# Redesigning a minibinder for a bacterial twin-arginine translocation pathway signal protein

Target sequence: MKRVLRAGLVSLSVLAAVCPVRAADESASAAYRLRLYHLHTGERIDVIYRVGDRYLPEPVAELDHFLRDHRTGDIKDYDLKEFDLLHDLLVKLGRPDGEIDIVCGYRTPWSNNYLRQHGHGVAEHSQHMEAKAIDIRIPGVSSAVVRDAALSLQRGGVGYYAQSDFVHVDVGRVRQW

Starting binder, 64 residues: WRRLTDEEYDDMMDISELEIKQRGIKTADELYRLLKKEFKDVTYEDAKQAFEIIRKQIEREARQ

Modelled complex:
């Protein structure tokens, strides 16, 4: 029984799994890229976090770290739909490789319960506290245009701050302010 | 009459931090005037508390 015959026959037959994927579907395995600049930390990230339907664990963990509460250092796993929302927003704006400026990502409750007593008799939890929201600017695109594109996607809440020049986008209930 | 939602409050705190650090806002009154442009329901007390919290945070960060 010769090892050469087994190796040759098995190798050629098994490559069929490689052939269908590489030959037919390379263009269908879209890469989902996010390029972010954090306005508080000065950090930059540029990763592909998703290929086709597969999320890449290490790039996702890098995004979670990047979007940590910059005041406390606390990290929370983001809802992956929020990353997909940012990517699809860039595509909607015709800027699939554009950089996004991050105003805010994950937030622990700011400074404790003193502030919650003020105006929230029945508190609604912030989507930032759930790692489901990000506050953004997109360089070269007015925040009014960003707002309209985000609203058109119908993926969650959209908050527009004209004077401060940023947009809140989340993957909670569809709403606007 | 209407109070800020939790979402609006978190966004207000982020705006306040950027404005104090980048524009050198020195008083709660200055901060309040800026925030009132974005948040019609923000109160002077909201702005005062935000200013004091962020000032203390900046002091802590300077000490490491």
């Amino acid at each position: 029984m010769k090892r050469v015959l087994r190796a040759g026959l098995v190798s050629l037959s098994v490559l069929a799994a490689v052939c269908p994927v590489r030959a037919a579907d390379e263009s269908a395995s879209a890469a989902y890229r996010l390029r972010l600049y954090h306005l508080h930390t000065g950090e930059r990230i540029d990763v592909i976090y998703r290929v086709g339907d597969r999320y890449l664990p290490e790039p996702v963990a890098e995004l979670d770290h990047f979007l940590r509460d910059h005041r406390t250092g606390d990290i929370k796993d983001y809802d992956l739909k929020e990353f997909d929302l940012l990517h699809d927003l860039l595509v909607k704006l015709g800027r699939p490789d554009g950089e996004i400026d991050i105003v805010c990502g994950y937030r622990t409750p700011w400074s404790n319960n003193y502030l919650r007593q003020h105006g929230h008799g029945v508190a609604e939890h912030s989507q930032h506290m759930e790692a489901k929201a990000i506050d953004i600017r997109i360089p070269g695109v007015s925040s009014a245009v960003v707002r309209d594109a985000a609203l058109s996607l119908q993926r969650g809440g959209v908050g527009y701050y004209a004077q401060s020049d940023f947009v809140h986008v989340d993957v909670g209930r569809v709403r606007q302010w | 009459w209407r109070r800020l939602t939790d979402e609006e409050y978190d966004d207000m705190m982020d705006i306040s931090e950027l404005e104090i650090k980048q524009r050198g806002i020195k008083t709660a009154d200055e901060l309040y005037r800026l925030l009132k442009k974005e948040f019609k329901d923000v109160t002077y007390e909201d702005a005062k508390q935000a200013f004091e919290i962020i000032r203390k945070q900046i002091e802590r960060e300077a000490r490491q």

The binder's first helix lay across a site combining charged target residues (R107, D135, R175), histidines (H40, H70, H128, H168) and aromatics (W110, Y161, F166, W177). Its second helix met the target loop around Q163, and its third reached target R71 and W110.

All structures and binding outcomes here are computational predictions, not assay results. Each step made swaps in the incumbent, the best binder up to that point.

## Step 1: Y9F/E38P

The Y9F/E38P variant was predicted to bind less strongly than the incumbent. It had no reliable pose. Binder Y9 had only grazed target W110, whereas E38 had packed against target Y161 and Q163 and hydrogen-bonded to the backbone from A162 to S164. Proline cannot make those bonds and disrupts helices, so E38P was the likelier cause.

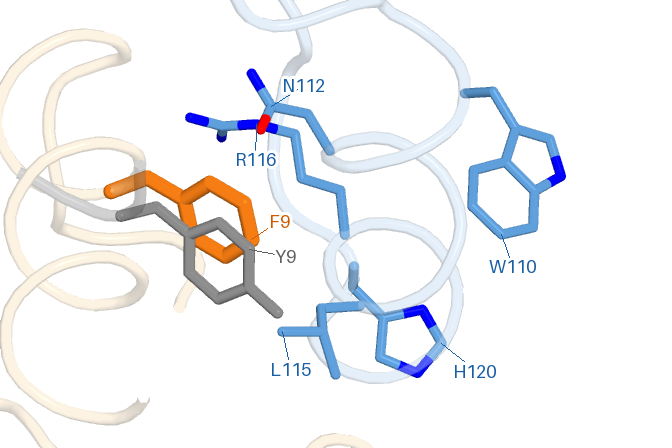
Y9F near target W110, L115 and H120, with the old side chain gray, the new one orange and target residues blue. Here and below, any dashes link polar atoms that lie close in one sampled model; the text follows the consensus of the predictions, so the two can differ.

## Step 2: R3P/E17L

R3P/E17L had essentially no effect on predicted binding, and the incumbent stayed. Binder R3 had little contact to lose. Leucine at 17 gave up the hydrogen bond to target H70 and contact with R71, but still lay against H40 and H70 and reached W110. Hydrophobic contact may have compensated for the polar loss.

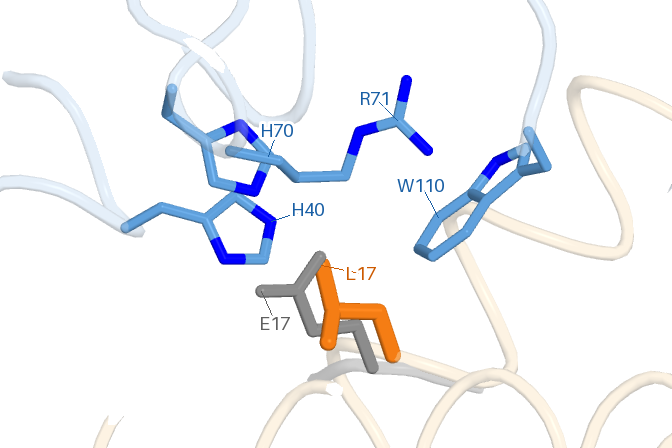
E17L among target H40, H70, R71 and W110.

## Step 3: E7L/M13L/E17Q/Q57K

With E7L/M13L/E17Q/Q57K, predicted binding dropped sharply. No pose was trustworthy. Leucine could not replace binder E7's salt bridge to target R175, and Q57K put a positive charge where glutamine had hydrogen-bonded to target R71. Either could have hurt, but neither was separated from the swaps facing target W110 and H70.

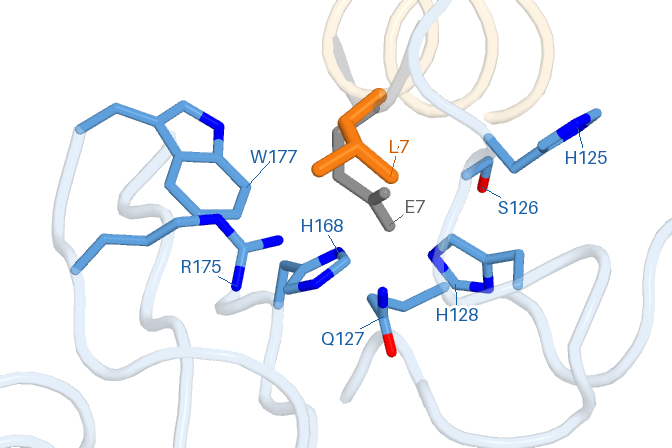
E7L, laid onto the earlier pose, near target Q127, R175 and W177.

## Step 4: D11P/E17F

Against the incumbent, D11P/E17F was judged far worse in predicted binding. Its placement was uncertain. Binder D11 had hydrogen-bonded to target H128, Y161 and H168. Proline probably both removed that network and distorted the main binding helix, while phenylalanine added bulk beside target H40 and H70.

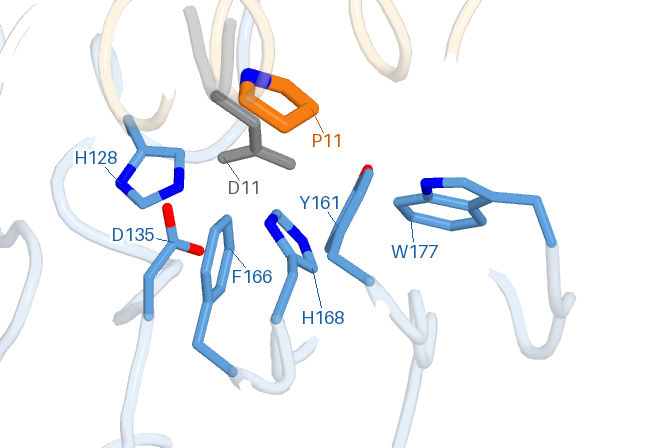
D11P near target H128, Y161 and H168.

## Step 5: D11L/D14T/K26S/K40P

The D11L/D14T/K26S/K40P variant was expected to bind less strongly. It lacked a dependable pose. Binder K26 and K40 had no lasting target contacts, while D14 had formed a salt bridge with target R107. Leucine at 11 suits a helix but offers no side-chain hydrogen bonds, a plausible problem in that polar spot.

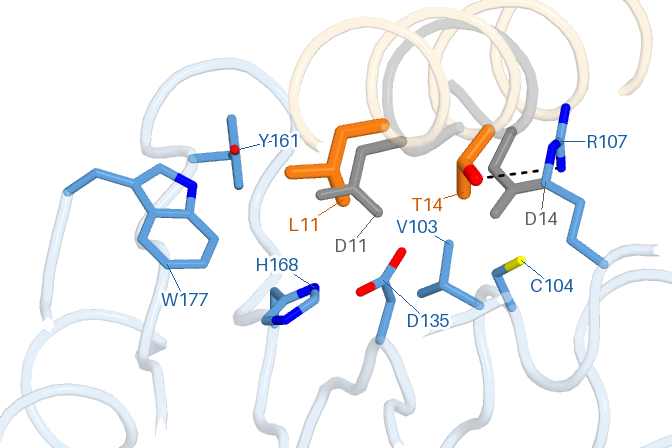
D11L and D14T near target R107, D135 and Y161.

## Step 6: L4Q/E7Y/D46G/Q57K

L4Q/E7Y/D46G/Q57K weakened predicted binding. The model could not place it confidently. Binder L4 had bonded to target H120 through its backbone, and D46 had no regular partner. As in step 3, E7's charge was removed beside target R175 and lysine was introduced beside R71. Glycine may also have loosened the third helix.

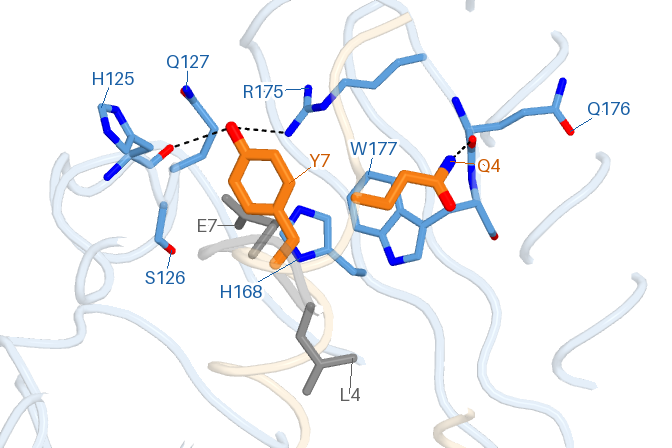
E7Y and L4Q, with target Q127, R175 and W177.

## Step 7: D14T/E52R

Given D14T/E52R, predicted binding rose, and the variant became the incumbent. Binder D14 had paired with target R107 but also sat near the negative D135. Threonine kept a hydrogen bond to R107 without that repulsion, a plausible benefit. Position 52 stayed clear of the target, though an indirect contribution remained possible.

Binder E19 also gained a hydrogen bond to target S164, while L18 lost its packing on target H40. D14T had appeared in step 5 too, which suggests the other swaps caused that decline.

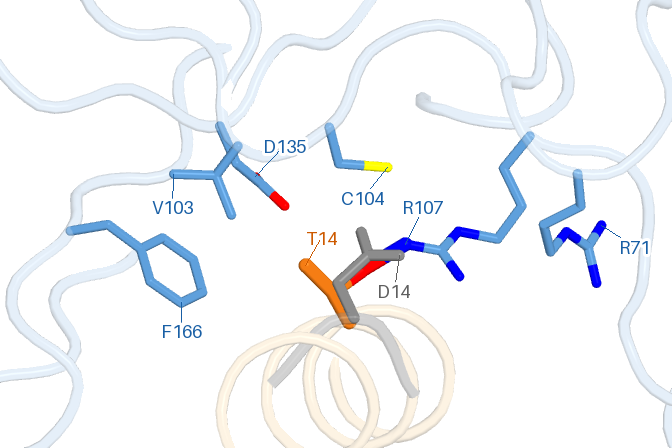
D14T near target C104, R107 and D135.

## Step 8: E19D/K21Y

E19D/K21Y was judged about equivalent in predicted binding and was not kept. The shorter aspartate lost the hydrogen bond to target S164, and tyrosine found no partner where lysine had brushed target H40 and H70. New contacts, including a salt bridge from binder E17 to target R107, may have offset the loss.

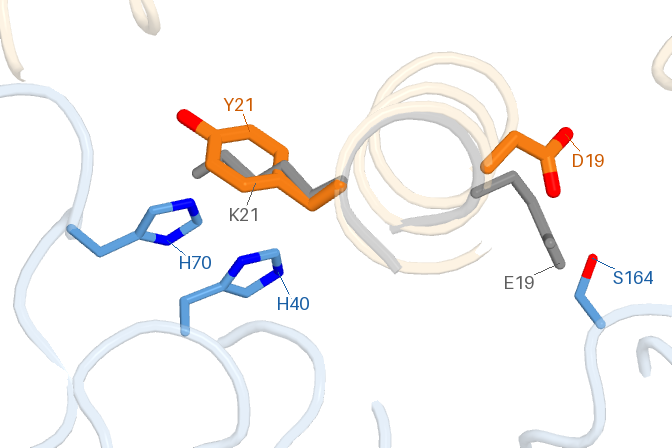
E19D and K21Y, with target H40, H70 and S164.

## Step 9: E17Q/L18I/K21Y/E38D

The E17Q/L18I/K21Y/E38D variant was modelled as binding less strongly than the incumbent. Glutamine at 17 left target H40 and H70 for R71, and binder E19 lost its bond to target S164. Positions 18 and 21 contributed little before or after. Aspartate at 38 still hydrogen-bonded to the target's Q163 loop, so the contacts pointed more toward the losses at 17 and 19.

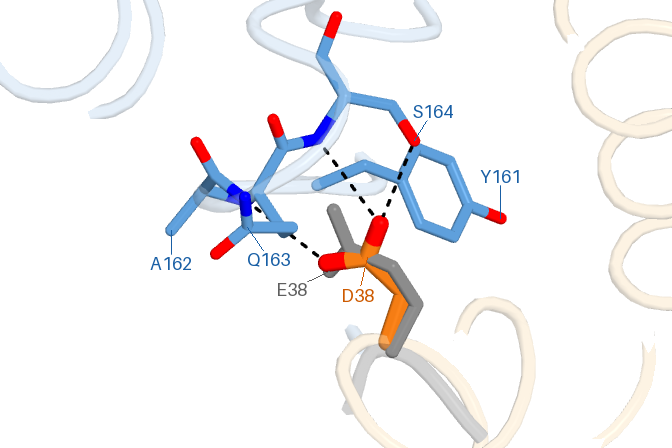
E38D beside target Y161, A162, Q163 and S164.

## Step 10: E17T/K37S

E17T/K37S greatly weakened predicted binding. No convincing pose emerged. Binder E17 had reached target H40 and H70, and K37 had rested against target Q163. Both replacements are shorter and less favorable in helices, so lost reach and lost stability were both plausible.

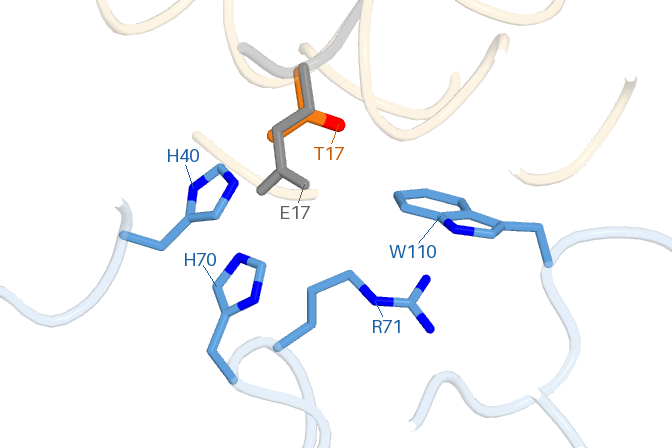
E17T near target H40, H70 and R71.

## Step 11: D10E/E38Y

With D10E/E38Y, computed binding fell steeply. The binder moved to another surface, with E10 pairing with target R54 and Y38 lying against target I48, L56 and P59. This abandoned D10's bonds to target R107 and S126 and E38's hold on the Q163 loop. The original site may not have accommodated one or both larger side chains.

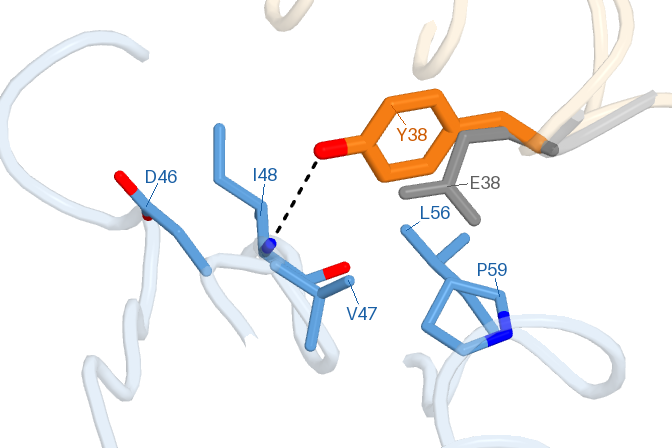
E38Y near target I48, L56 and P59, with the old binder laid onto the new pose.

## Step 12: M13L/Q49L

M13L/Q49L was judged better in predicted binding and became the incumbent. Binder position 13 switched from target W110 to L115, and the previously idle position 49 settled against target L115 and H118. The leucines probably helped by covering a hydrophobic patch, though their shares were not separated. Binder Y9 also gained contact with target H120.

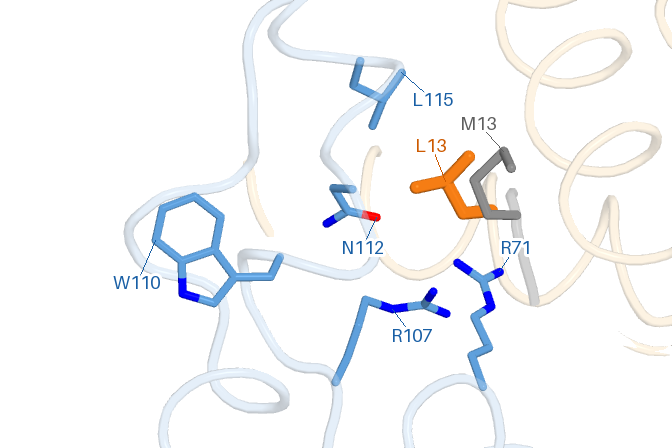
M13L near target W110 and L115.

## Step 13: D6S/I15E

The D6S/I15E variant was predicted to bind less strongly. Serine traded a hydrogen bond to the backbone of target H125 for one to E124. Glutamate at 15 bonded to target S164 but lost isoleucine's packing against Y161 and F166. Replacing a hydrophobic group with a charge beside those rings was the likelier cost.

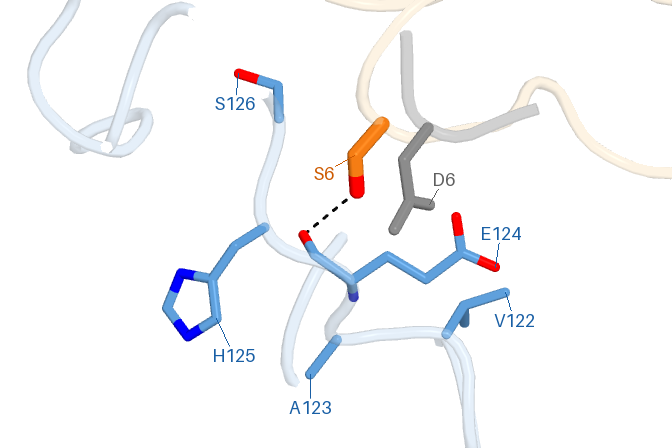
D6S beside target A123, E124, H125 and S126.

## Step 14: D11Q/E17S

D11Q/E17S severely weakened predicted binding. The binder adopted a different pose in which neither new residue held the target. Gone were D11's hydrogen bonds to target H128, Y161 and H168, and E17's links to H70 and R71. Polarity alone was apparently insufficient at one or both positions.

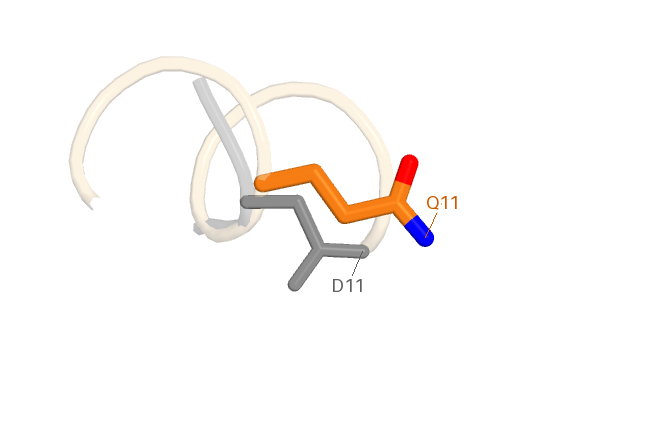
D11Q, with the old binder laid onto the new pose and no target residue close enough to draw.

## Step 15: Q22Y/L34F/F39I/D46Q

Given Q22Y/L34F/F39I/D46Q, predicted binding rose, making this the incumbent. Binder Q22 had only skimmed target R137. Tyrosine packed against target H40 and hydrogen-bonded to it and to the backbone of L39, a good use of a ring tipped with a hydroxyl. Binder F34 gained packing against target Q163.

Meanwhile, binder I39 kept little of phenylalanine's contact with target Y161, position 46 left target H120, and binder E7 released target S126 and Q127. The new aromatic contacts may have outweighed these losses, but no swap was tested alone.

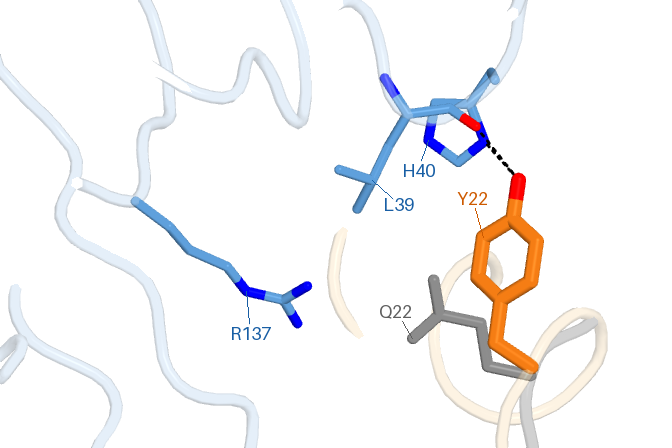
Q22Y near target L39, H40 and R137.

## Step 16: E8K/D11N/L49M/R52K

E8K/D11N/L49M/R52K was judged worse in predicted binding. Asparagine at 11 removed a like-charge pairing with target D135 and kept the bond to Y161, but lost the one to W177, which binder K8 now touched. Methionine at 49 kept target Y114 but exchanged L115 for H118, and position 52 mattered little for contacts. Any charge relief apparently failed to cover the losses.

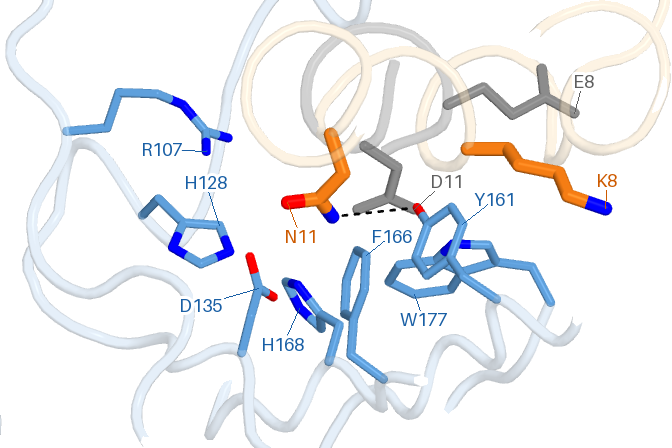
D11N and E8K near target D135, Y161 and W177.

## Step 17: L13M/L18I/Y22Q/L49Q

The L13M/L18I/Y22Q/L49Q variant was expected to bind less strongly than the incumbent. The pose shifted. Binder M13 returned to target W110, and I18 retained leucine's contacts with target V103 and F166. Glutamine at 22 lost the bonds to target L39 and H40, while glutamine at 49 left target Y114 and L115. This supported the value of Y22 and L49 without isolating either.

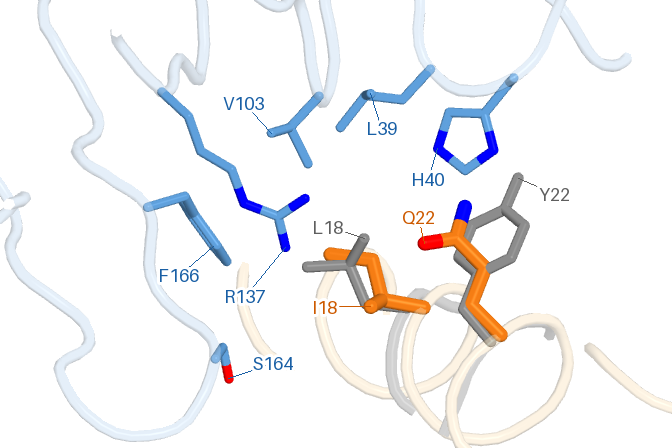
L18I and Y22Q near target L39, H40, V103 and F166.

## The best design

The best design came from step 15 and carried M13L/D14T/Q22Y/L34F/F39I/D46Q/Q49L/E52R. Its predicted binding was far better than the start's, with a confidently modelled interface.

Final sequence: WRRLTDEEYDDMLTISELEIKYRGIKTADELYRFLKKEIKDVTYEQAKLAFRIIRKQIEREARQ

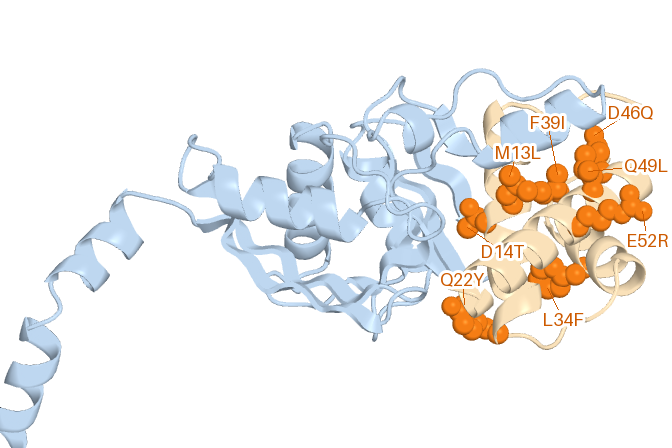
The final complex, with the target pale blue, the binder pale orange and side chains that differ from the start as orange spheres.

## What this target wants

The predictions favor a first helix with well-placed acids: binder E7 against target R175, D10 against R107, and D11 hydrogen-bonding to Y161 and W177. Binder 14 appears to suit a small, neutral hydroxyl side chain between target R107 and D135. Glutamate at binder 17 reaches target H40, H70 and R71, although leucine was tolerated in one variant.

Around that polar core, they favor hydrophobic binder residues: I15 and L18 against target F166, and L49 and I53 against target Y114 and L115. Tyrosine at binder 22 adds packing and hydrogen bonds at target H40, while binder F34 and E38 hold the target's Q163 loop.

They disfavor variants that replace binder D11, remove the acid at 7, put a charge at 15, shorten 17 to serine or threonine, enlarge 10 and 38, put lysine at 57, or introduce proline into the contacting helices. Because swaps always came in groups, each single-position preference remains an inference.